# Fitting a minibinder to a TetR-family regulator

The site on this target, a putative TetR-family transcriptional regulator from Carnobacteriaceae, is a largely helical surface where aliphatic and aromatic side chains lie among polar and charged ones. A binder has to cover the nonpolar patches without crowding them, and without burying polar groups that have no partner. All structures and binding effects described here are computed by a structure prediction model, not measured at the bench.

Target sequence: MARKKTILKSQILETAYQVVKTEGFEGFTARNIAKKMDCSTQPIYLEFKNMDDLKQELVVKIKNYIDETIYTKERTEDPLLNMCLNYVYFAKEEPVFFKALFFESQLDTDQMHDISLDKMIEVFKQNEGTKDLSKAEKMKLFKNIWITVHGTAVLIAQGFLKFHEKDVTDYINQVLVQHVPNYTA

Starting design, a 69-residue minibinder: DDDFSYKEELVYFVYNVVQIYLSGKFKDFVKEILRALLDKNGDFLEKIFSSSKDYKELFKEFKEIVKKD

Structure prediction before any mutation:
């Protein structure tokens, strides 16, 4: 325990969050977080039972970030196009964080897929070409869109594919035209 | 099981991208996607796509697209 420093639970959580954003889950250790805070590991374990306990609270911050960055941010008037573009832009702009969340399997990968599925299903319910599809048809549509968008995003995050904004937008529009009934770009 | 799932997802990714290429309008960027995938993962892709006749035919088309110009 630092004798003159008051270490708040919220400061520990924020530091852990920034470590994951910039170093991935490889950096998510009590020692590294304490080093960033210029303290021993004791304040961390006073506030959290273990690193899994800290990770569970961190998941809440991550889910809020994902909601704001991927599911809420408006780039166009088309919500379906927005979700796809936001995903690809996230991979380009924060490749370390993207890989930590969606590629490295340090969080429950099924939880991340379920959140994305739920959000896209809500968009399908509001779209004329998709609203009347059955639940099974909507799930298949989501999987086809996501596989293609995710595969492209991974190539961008790994630095294997140059990100040209118009080319990516045109490509994503074509993905949607091919899979979404009656979709017009 | 997880390896099997990732294999199928990769094949569906390649299939979808090849279909976009064949649809015609954005060939340069779509070709860059396929080239990047092949250049970085060629041996792994050969292993995956050798597992059935349909996968081999898709991979042949994939390689032909990348080789053109």
């Amino acid at each position: 325990m630092a004798r003159k420093k008051t270490i708040l639970k919220s400061q520990i959580l924020e530091t852990a969050y920034q470590v994951v954003k910039t170093e991935g889950f490889e950096g998510f250790t009590a020692r590294n977080i304490a080093k960033k805070m210029d303290c021993s590991t004791q304040p961390i374990y006073l506030e959290f039972k273990n690193m899994d306990d800290l990770k569970q609270e961190l998941v809440v911050k991550i889910k809020n970030y994902i909601d704001e960055t991927i599911y809420t941010k408006e780039r166009t008037e088309d919500p379906l196009l927005n979700m796809c573009l936001n995903y690809v832009y996230f991979a380009k702009e924060e490749p370390v964080f993207f890989k930590a969340l969606f590629f490295e399997s340090q969080l429950d990968t099924d939880q991340m897929h379920d959140i994305s599925l739920d959000k896209m299903i809500e968009v399908f319910k509001q779209n004329e070409g998709t609203k009347d599809l059955s639940k099974a048809e909507k799930m298949k549509l989501f999987k086809n869109i996501w596989i293609t968008v995710h595969g492209t995003a991974v190539l961008i995050a790994q630095g294997f594919l140059k990100f040209h904004e118009k080319d990516v937008t045109d490509y994503i529009n074509q993905v949607l035209v091919q899979h979404v009934p009656n979709y017009t770009a | 099981d997880d390896d099997f799932s990732y294999k199928e997802e990769l094949v569906y990714f390649v299939y979808n991208v090849v279909q976009i290429y064949l649809s015609g309008k954005f060939k340069d960027f779509v070709k860059e996607i396929l080239r990047a995938l092949l250049d970085k993962n060629g041996d792994f892709l050969e292993k995956i796509f050798s597992s059935s006749k349909d996968y081999k035919e898709l991979f042949k088309e994939f390689k032909e697209i990348v080789k053109k110009d």

In each round, a script mutates the parent sequence, meaning the best design so far, and the variant is compared with it. Mutations are always in the binder.

## Round 1: N16F and I20K

With N16F and I20K together, the design ranks far worse and cannot be placed reliably on the target. In the parent's first helix, Asn16 hydrogen-bonds to target Thr148, and Ile20 rests against target Tyr171, Gln174 and Val175. Phenylalanine cannot make that hydrogen bond, and lysine brings charge to a partly nonpolar patch. Either could be responsible.

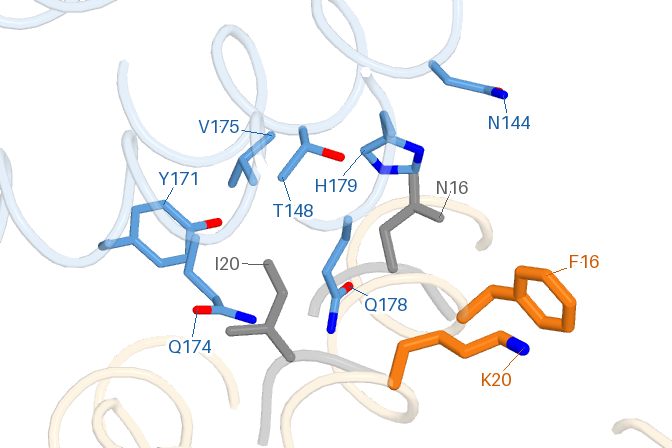
N16F and I20K laid onto the earlier pose near target Thr148, Tyr171, Gln174 and Val175, with old side chains gray, new ones orange and target residues blue. Here and below, any dashes link polar atoms that lie close in one sampled model; the text goes by what most predictions agree on, which may be fewer bonds.

## Round 2: Q19F and V30T

The calculation strongly disfavors Q19F with V30T and finds no convincing binding mode. The parent's Gln19, in the first helix, only grazes target Gln178, while Val30, in the second, leans on target Tyr171. Threonine swaps a methyl for a hydroxyl, which may suit that ring less well, but the added bulk of Phe19 could also matter.

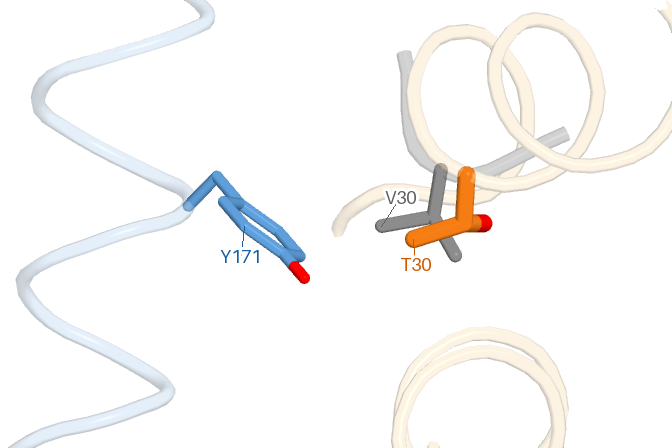
V30T beside target Tyr171.

## Round 3: V17I

V17I ranks worse, and the modelled complex becomes uncertain. Val17, in the binder's first helix, makes only glancing contact with target Tyr171. Isoleucine adds a single methylene, so space may be tight here, although so faint a contact does little to explain the result.

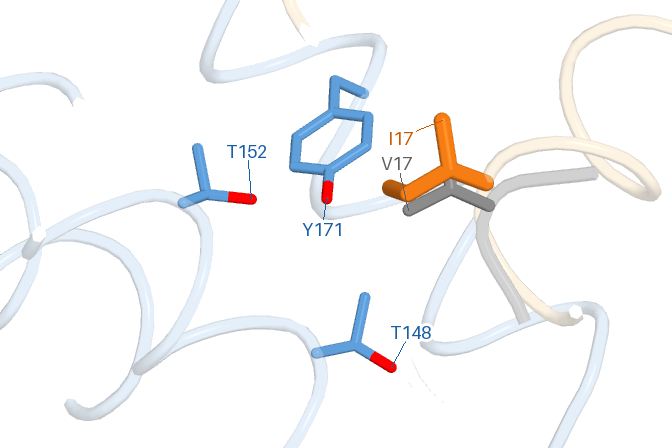
V17I near target Thr148, Thr152 and Tyr171.

## Round 4: Y12K and V17Y

For Y12K with V17Y, the predicted effect is strongly negative, and no dependable pose emerges. Lysine removes the first-helix ring that lies against target Ile147. Tyrosine enlarges binder position 17 much more than isoleucine does, which fits the idea of limited room, but the two mutations cannot be judged separately.

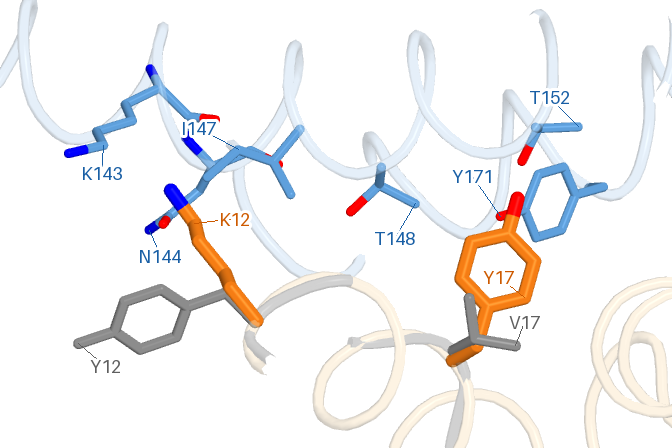
Y12K and V17Y laid onto the earlier pose, with target Lys143, Ile147, Thr148 and Tyr171.

## Round 5: N16Y and I20F

N16Y with I20F ranks far worse, leaving the binder's placement unresolved. Large rings replace both the small amide bonded to target Thr148 and the branched chain against target Tyr171, Gln174 and Val175. Position 20 stays nonpolar this time, so added charge is not the only way to upset this pair. Crowding or loss of the Asn16 hydrogen bond is plausible.

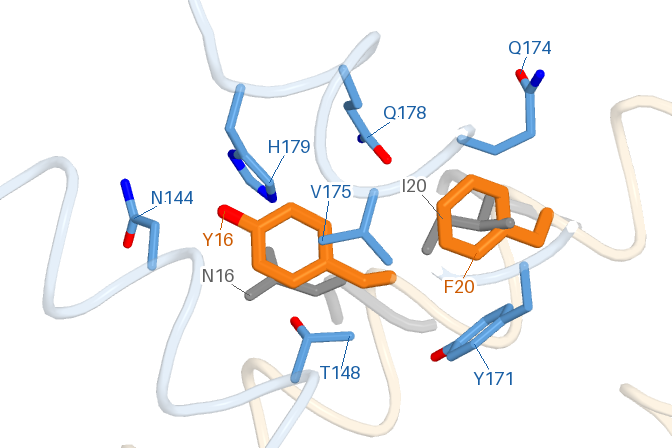
N16Y and I20F near target Thr148, Tyr171, Gln174 and Val175.

## Round 6: F13L

F13L is heavily disfavored by the calculation, which no longer settles on a complex. In the parent's first helix, Phe13 spreads across target Ile147, Thr148, Gly151, Thr152 and Leu155. Glycine has no side chain and leaves room for a flat ring to approach the target helix. Leucine is also hydrophobic but probably cannot fill the same space.

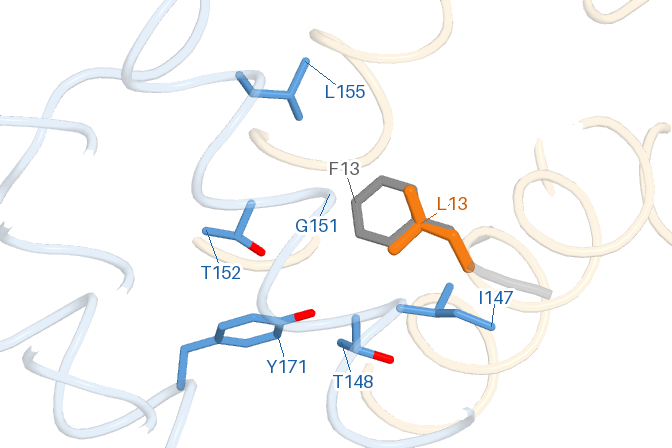
F13L among target Ile147, Thr148, Gly151, Thr152 and Leu155.

## Round 7: F26W

The predicted effect of F26W is negative, and the docking becomes doubtful. Phe26, in the loop between the binder's first two helices, lies against target Asp170 and Gln174. Tryptophan keeps an aromatic face, but its larger ring system may not fit there.

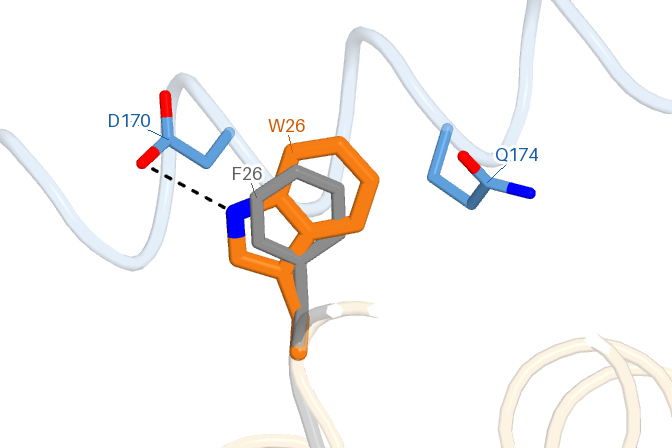
F26W beside target Asp170 and Gln174.

## Round 8: L37W and K40I

Combining L37W and K40I gives a design that ranks far worse and has no trustworthy pose. In the parent's second helix, Leu37 just brushes target Leu155, and Lys40 lies against target Phe160. Tryptophan may be too large, or the branched isoleucine may meet the ring poorly. The pairing leaves the cause open.

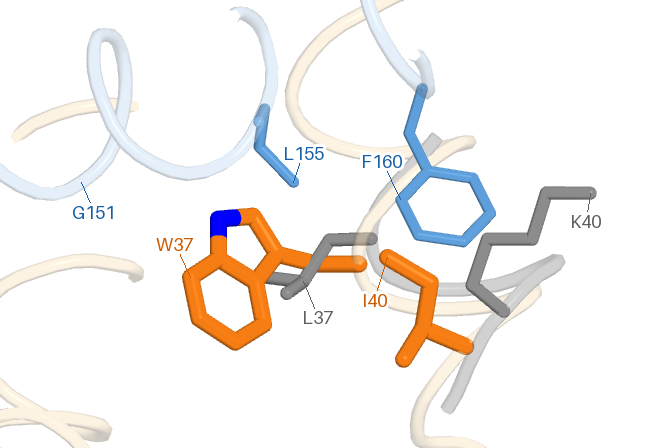
L37W and K40I near target Gly151, Leu155 and Phe160.

## Round 9: I33T

I33T has a strongly negative predicted effect, with no clear placement of the binder. Ile33, in the second helix, nestles against target Leu161 and Tyr171. Threonine keeps the branching but is shorter and polar, so it probably leaves a gap and puts a hydroxyl in greasy surroundings.

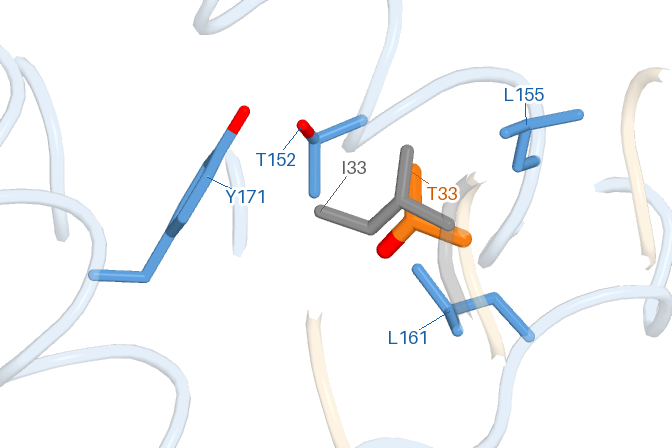
I33T near target Thr152, Leu155, Leu161 and Tyr171.

## Round 10: I33Y

I33Y also ranks far worse and yields no reliable complex. Tyrosine likely overfills the space by target Leu161 and Tyr171, and it too carries a hydroxyl. Together with threonine, it suggests a need for a medium-sized, wholly nonpolar side chain. After this round, the starting design remains the parent sequence.

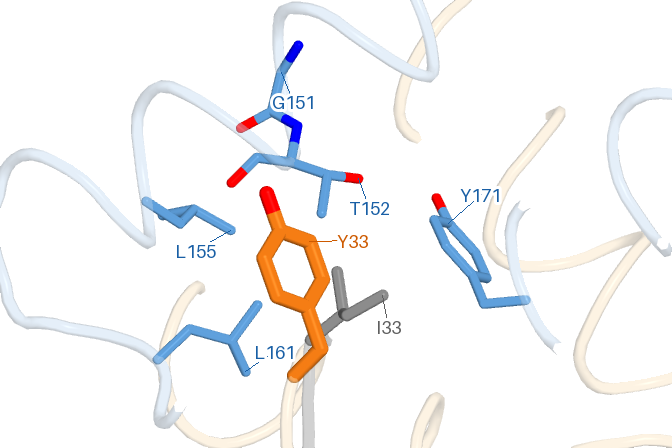
I33Y laid onto the earlier pose, with target Thr152, Leu155, Leu161 and Tyr171.

## Round 11: K40E

K40E is favored by the calculation and enters the parent sequence. Glutamate lies against target Phe160 as lysine does, presumably through its methylene groups. Elsewhere, binder Glu9 gains a salt bridge to target Lys143, while binder Phe13 loses touch with target Leu155. The charge reversal may shift how the binder sits, but the local contact does not explain the gain.

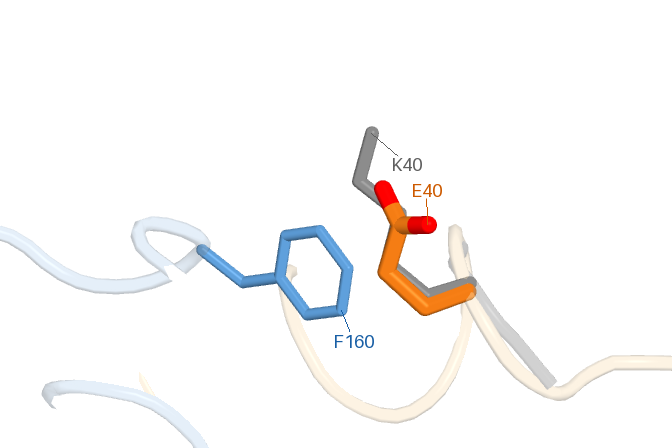
K40E beside target Phe160.

## Round 12: N41Y

N41Y ranks better and is carried forward. Asn41, in the binder's second helix, has no lasting contact with the target, whereas tyrosine reaches target Phe160. Laying one aromatic side chain against another buries nonpolar surface, a likely source of the improvement. Binder Tyr12 also picks up contact with target His179.

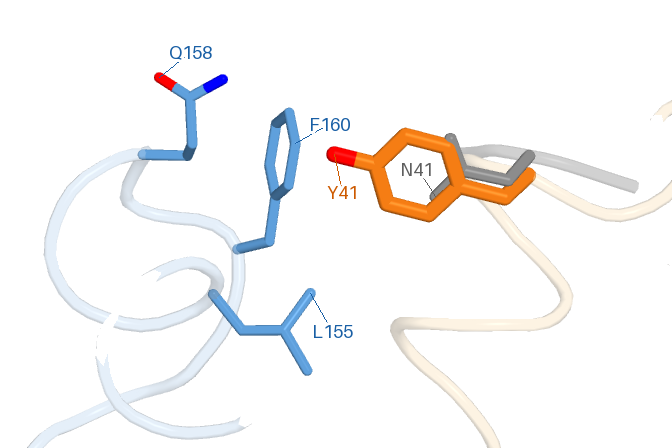
N41Y near target Leu155, Gln158 and Phe160.

## Round 13: F29L

The predicted effect of F29L is sharply negative, and the model loses confidence in the pose. Phe29, in the binder's second helix, fits among target Leu161, Asp167, Val168 and Tyr171. As at position 13, hydrophobicity alone seems insufficient without the ring's reach and flat shape. The parent keeps Phe29.

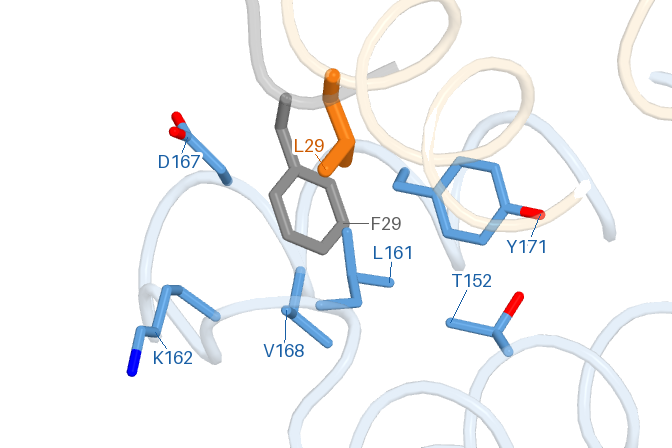
F29L among target Leu161, Asp167, Val168 and Tyr171.

## Round 14: D3I and E40H

D3I with E40H ranks better, and both join the parent sequence. Asp3, in the binder's N-terminal loop, has no stable partner on the target. Ile3 meets target Val154 and makes a backbone hydrogen bond to target His150, and neighboring Phe4 settles onto target Trp146, Ile147 and His150. His40 keeps the contact with target Phe160, while binder Tyr12 loses its packing against target His179.

Trading a charge for a nonpolar side chain plausibly lets the loop lie on the target, but neither mutation is tested alone.

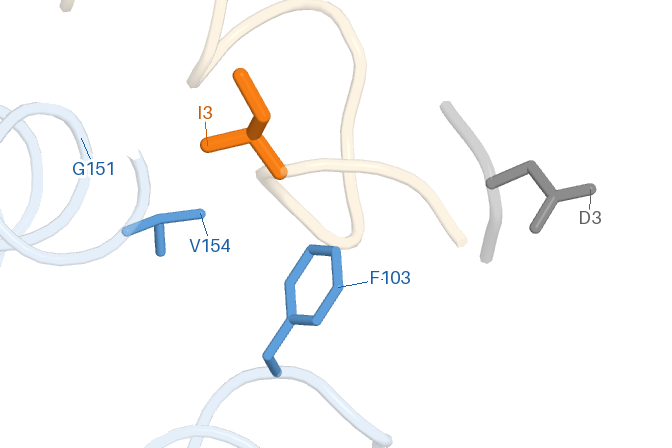
D3I near target Phe103, Gly151 and Val154, with the old binder laid onto the new pose.

## Round 15: D1E

D1E ranks about the same and is not kept. At the tip of the binder's N-terminal loop, aspartate and glutamate both merely skim target Phe103 and Glu104. The longer side chain has the same charge and finds no new partner.

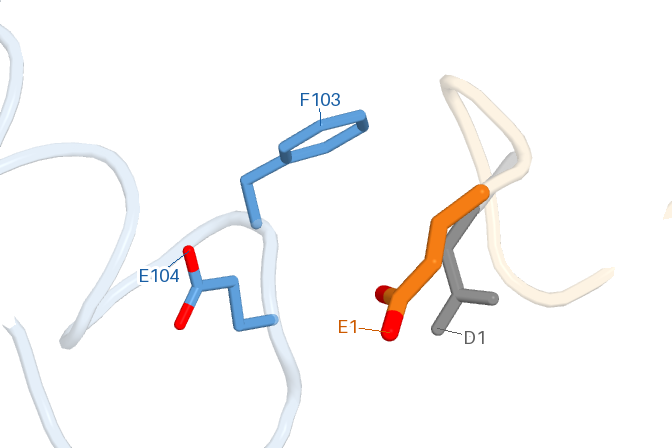
D1E beside target Phe103 and Glu104.

## Round 16: D1H

The predicted effect of D1H is essentially neutral, so the parent sequence stands. His1 makes backbone hydrogen bonds with target Phe102, Phe103 and His150 and rests on target Trp146. Binder Asp2 reaches target Phe103, and binder Ile3 moves to target Trp146 and Ile147. In exchange, Ile3 gives up target His150 and Val154, and binder Phe4 leaves Trp146. The loop appears to trade one arrangement for an equally good one.

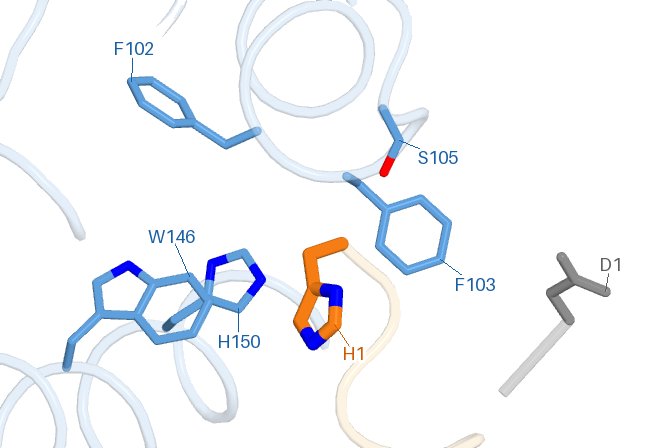
D1H near target Phe102, Phe103, Trp146 and His150, with the old binder laid onto the new pose.

## Round 17: F4T and Y41M

The calculation disfavors F4T with Y41M, and neither is kept. In the parent, Phe4 covers target Trp146, Ile147, His150 and Gly151, and Tyr41 lies against target Leu155 and Phe160. Neither replacement holds a steady contact. Binder Ile3 also loses target His150 and Val154, and target Leu155 exchanges binder Ala36 for Phe13. Losing the two rings probably loosens both ends of the interface, though their individual shares are unknown.

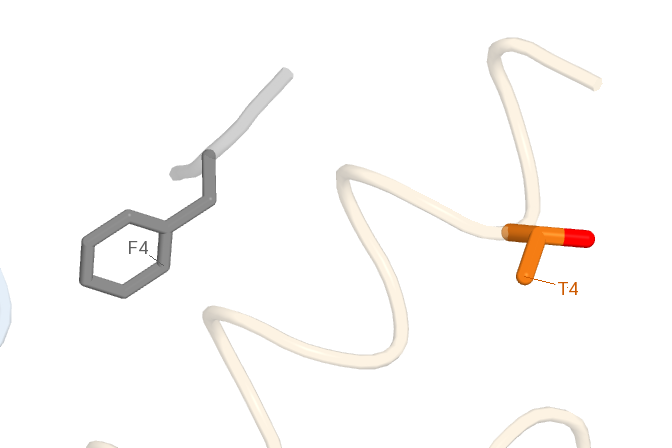
F4T with the old binder laid onto the new pose and no target residue close enough to be drawn.

## Round 18: E9D

E9D leaves the ranking essentially unchanged and is not adopted. In the binder's first helix, aspartate retains the salt bridge to target Lys143 and the contact with target Ile147, losing only glutamate's packing against the lysine. Either length of acidic side chain seems to serve.

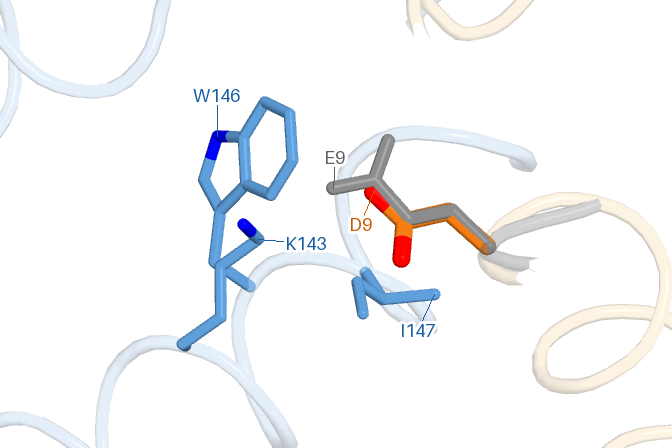
E9D near target Lys143, Trp146 and Ile147.

## The final design

The best design comes from round 14 and differs from the start by D3I, K40H and N41Y. It ranks far better than the starting design, and its interface is predicted with confidence.

Final sequence: DDIFSYKEELVYFVYNVVQIYLSGKFKDFVKEILRALLDHYGDFLEKIFSSSKDYKELFKEFKEIVKKD

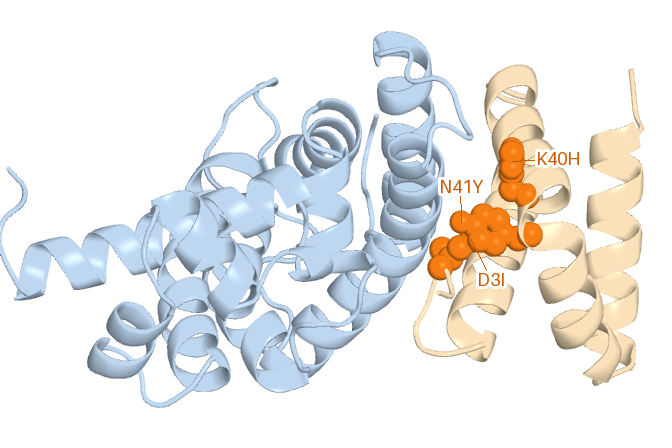
The final complex, with the target pale blue, the binder pale orange and the side chains that differ from the start as orange spheres.

## What this target wants from a binder

The predictions favor a closely fitted nonpolar core. Binder Phe13 supplies a ring over target Ile147, Thr148 and Gly151, and Phe29 supplies another among target Leu161, Val168 and Tyr171. Ile33 provides a medium aliphatic side chain against target Thr152, Leu161 and Tyr171. The calculation also prefers Val17 and Phe26 to the larger residues tried.

Binder Tyr12, Asn16 and Ile20 look worth preserving, although each is mutated only as part of a pair. In the final model, Tyr12 hydrogen-bonds to target His179, Asn16 does so to target Thr148, and Ile20 covers target Tyr171 and Val175. Either acid at binder position 9 pairs with target Lys143.

The predicted gains come from mutations at the edges. Tyrosine at binder position 41 is favored against target Leu155 and Phe160. At position 40, glutamate ranks above lysine, and histidine is favored in combination with Ile3. In that design, Ile3 and Phe4 extend the nonpolar contact to target Trp146, His150 and Val154, while the changes tried at position 1 make little difference.

The predictions argue against replacing the core rings with leucine, putting a small polar or bulky aromatic residue at position 33, enlarging positions 17 or 26, and removing the rings at positions 4 and 41 together.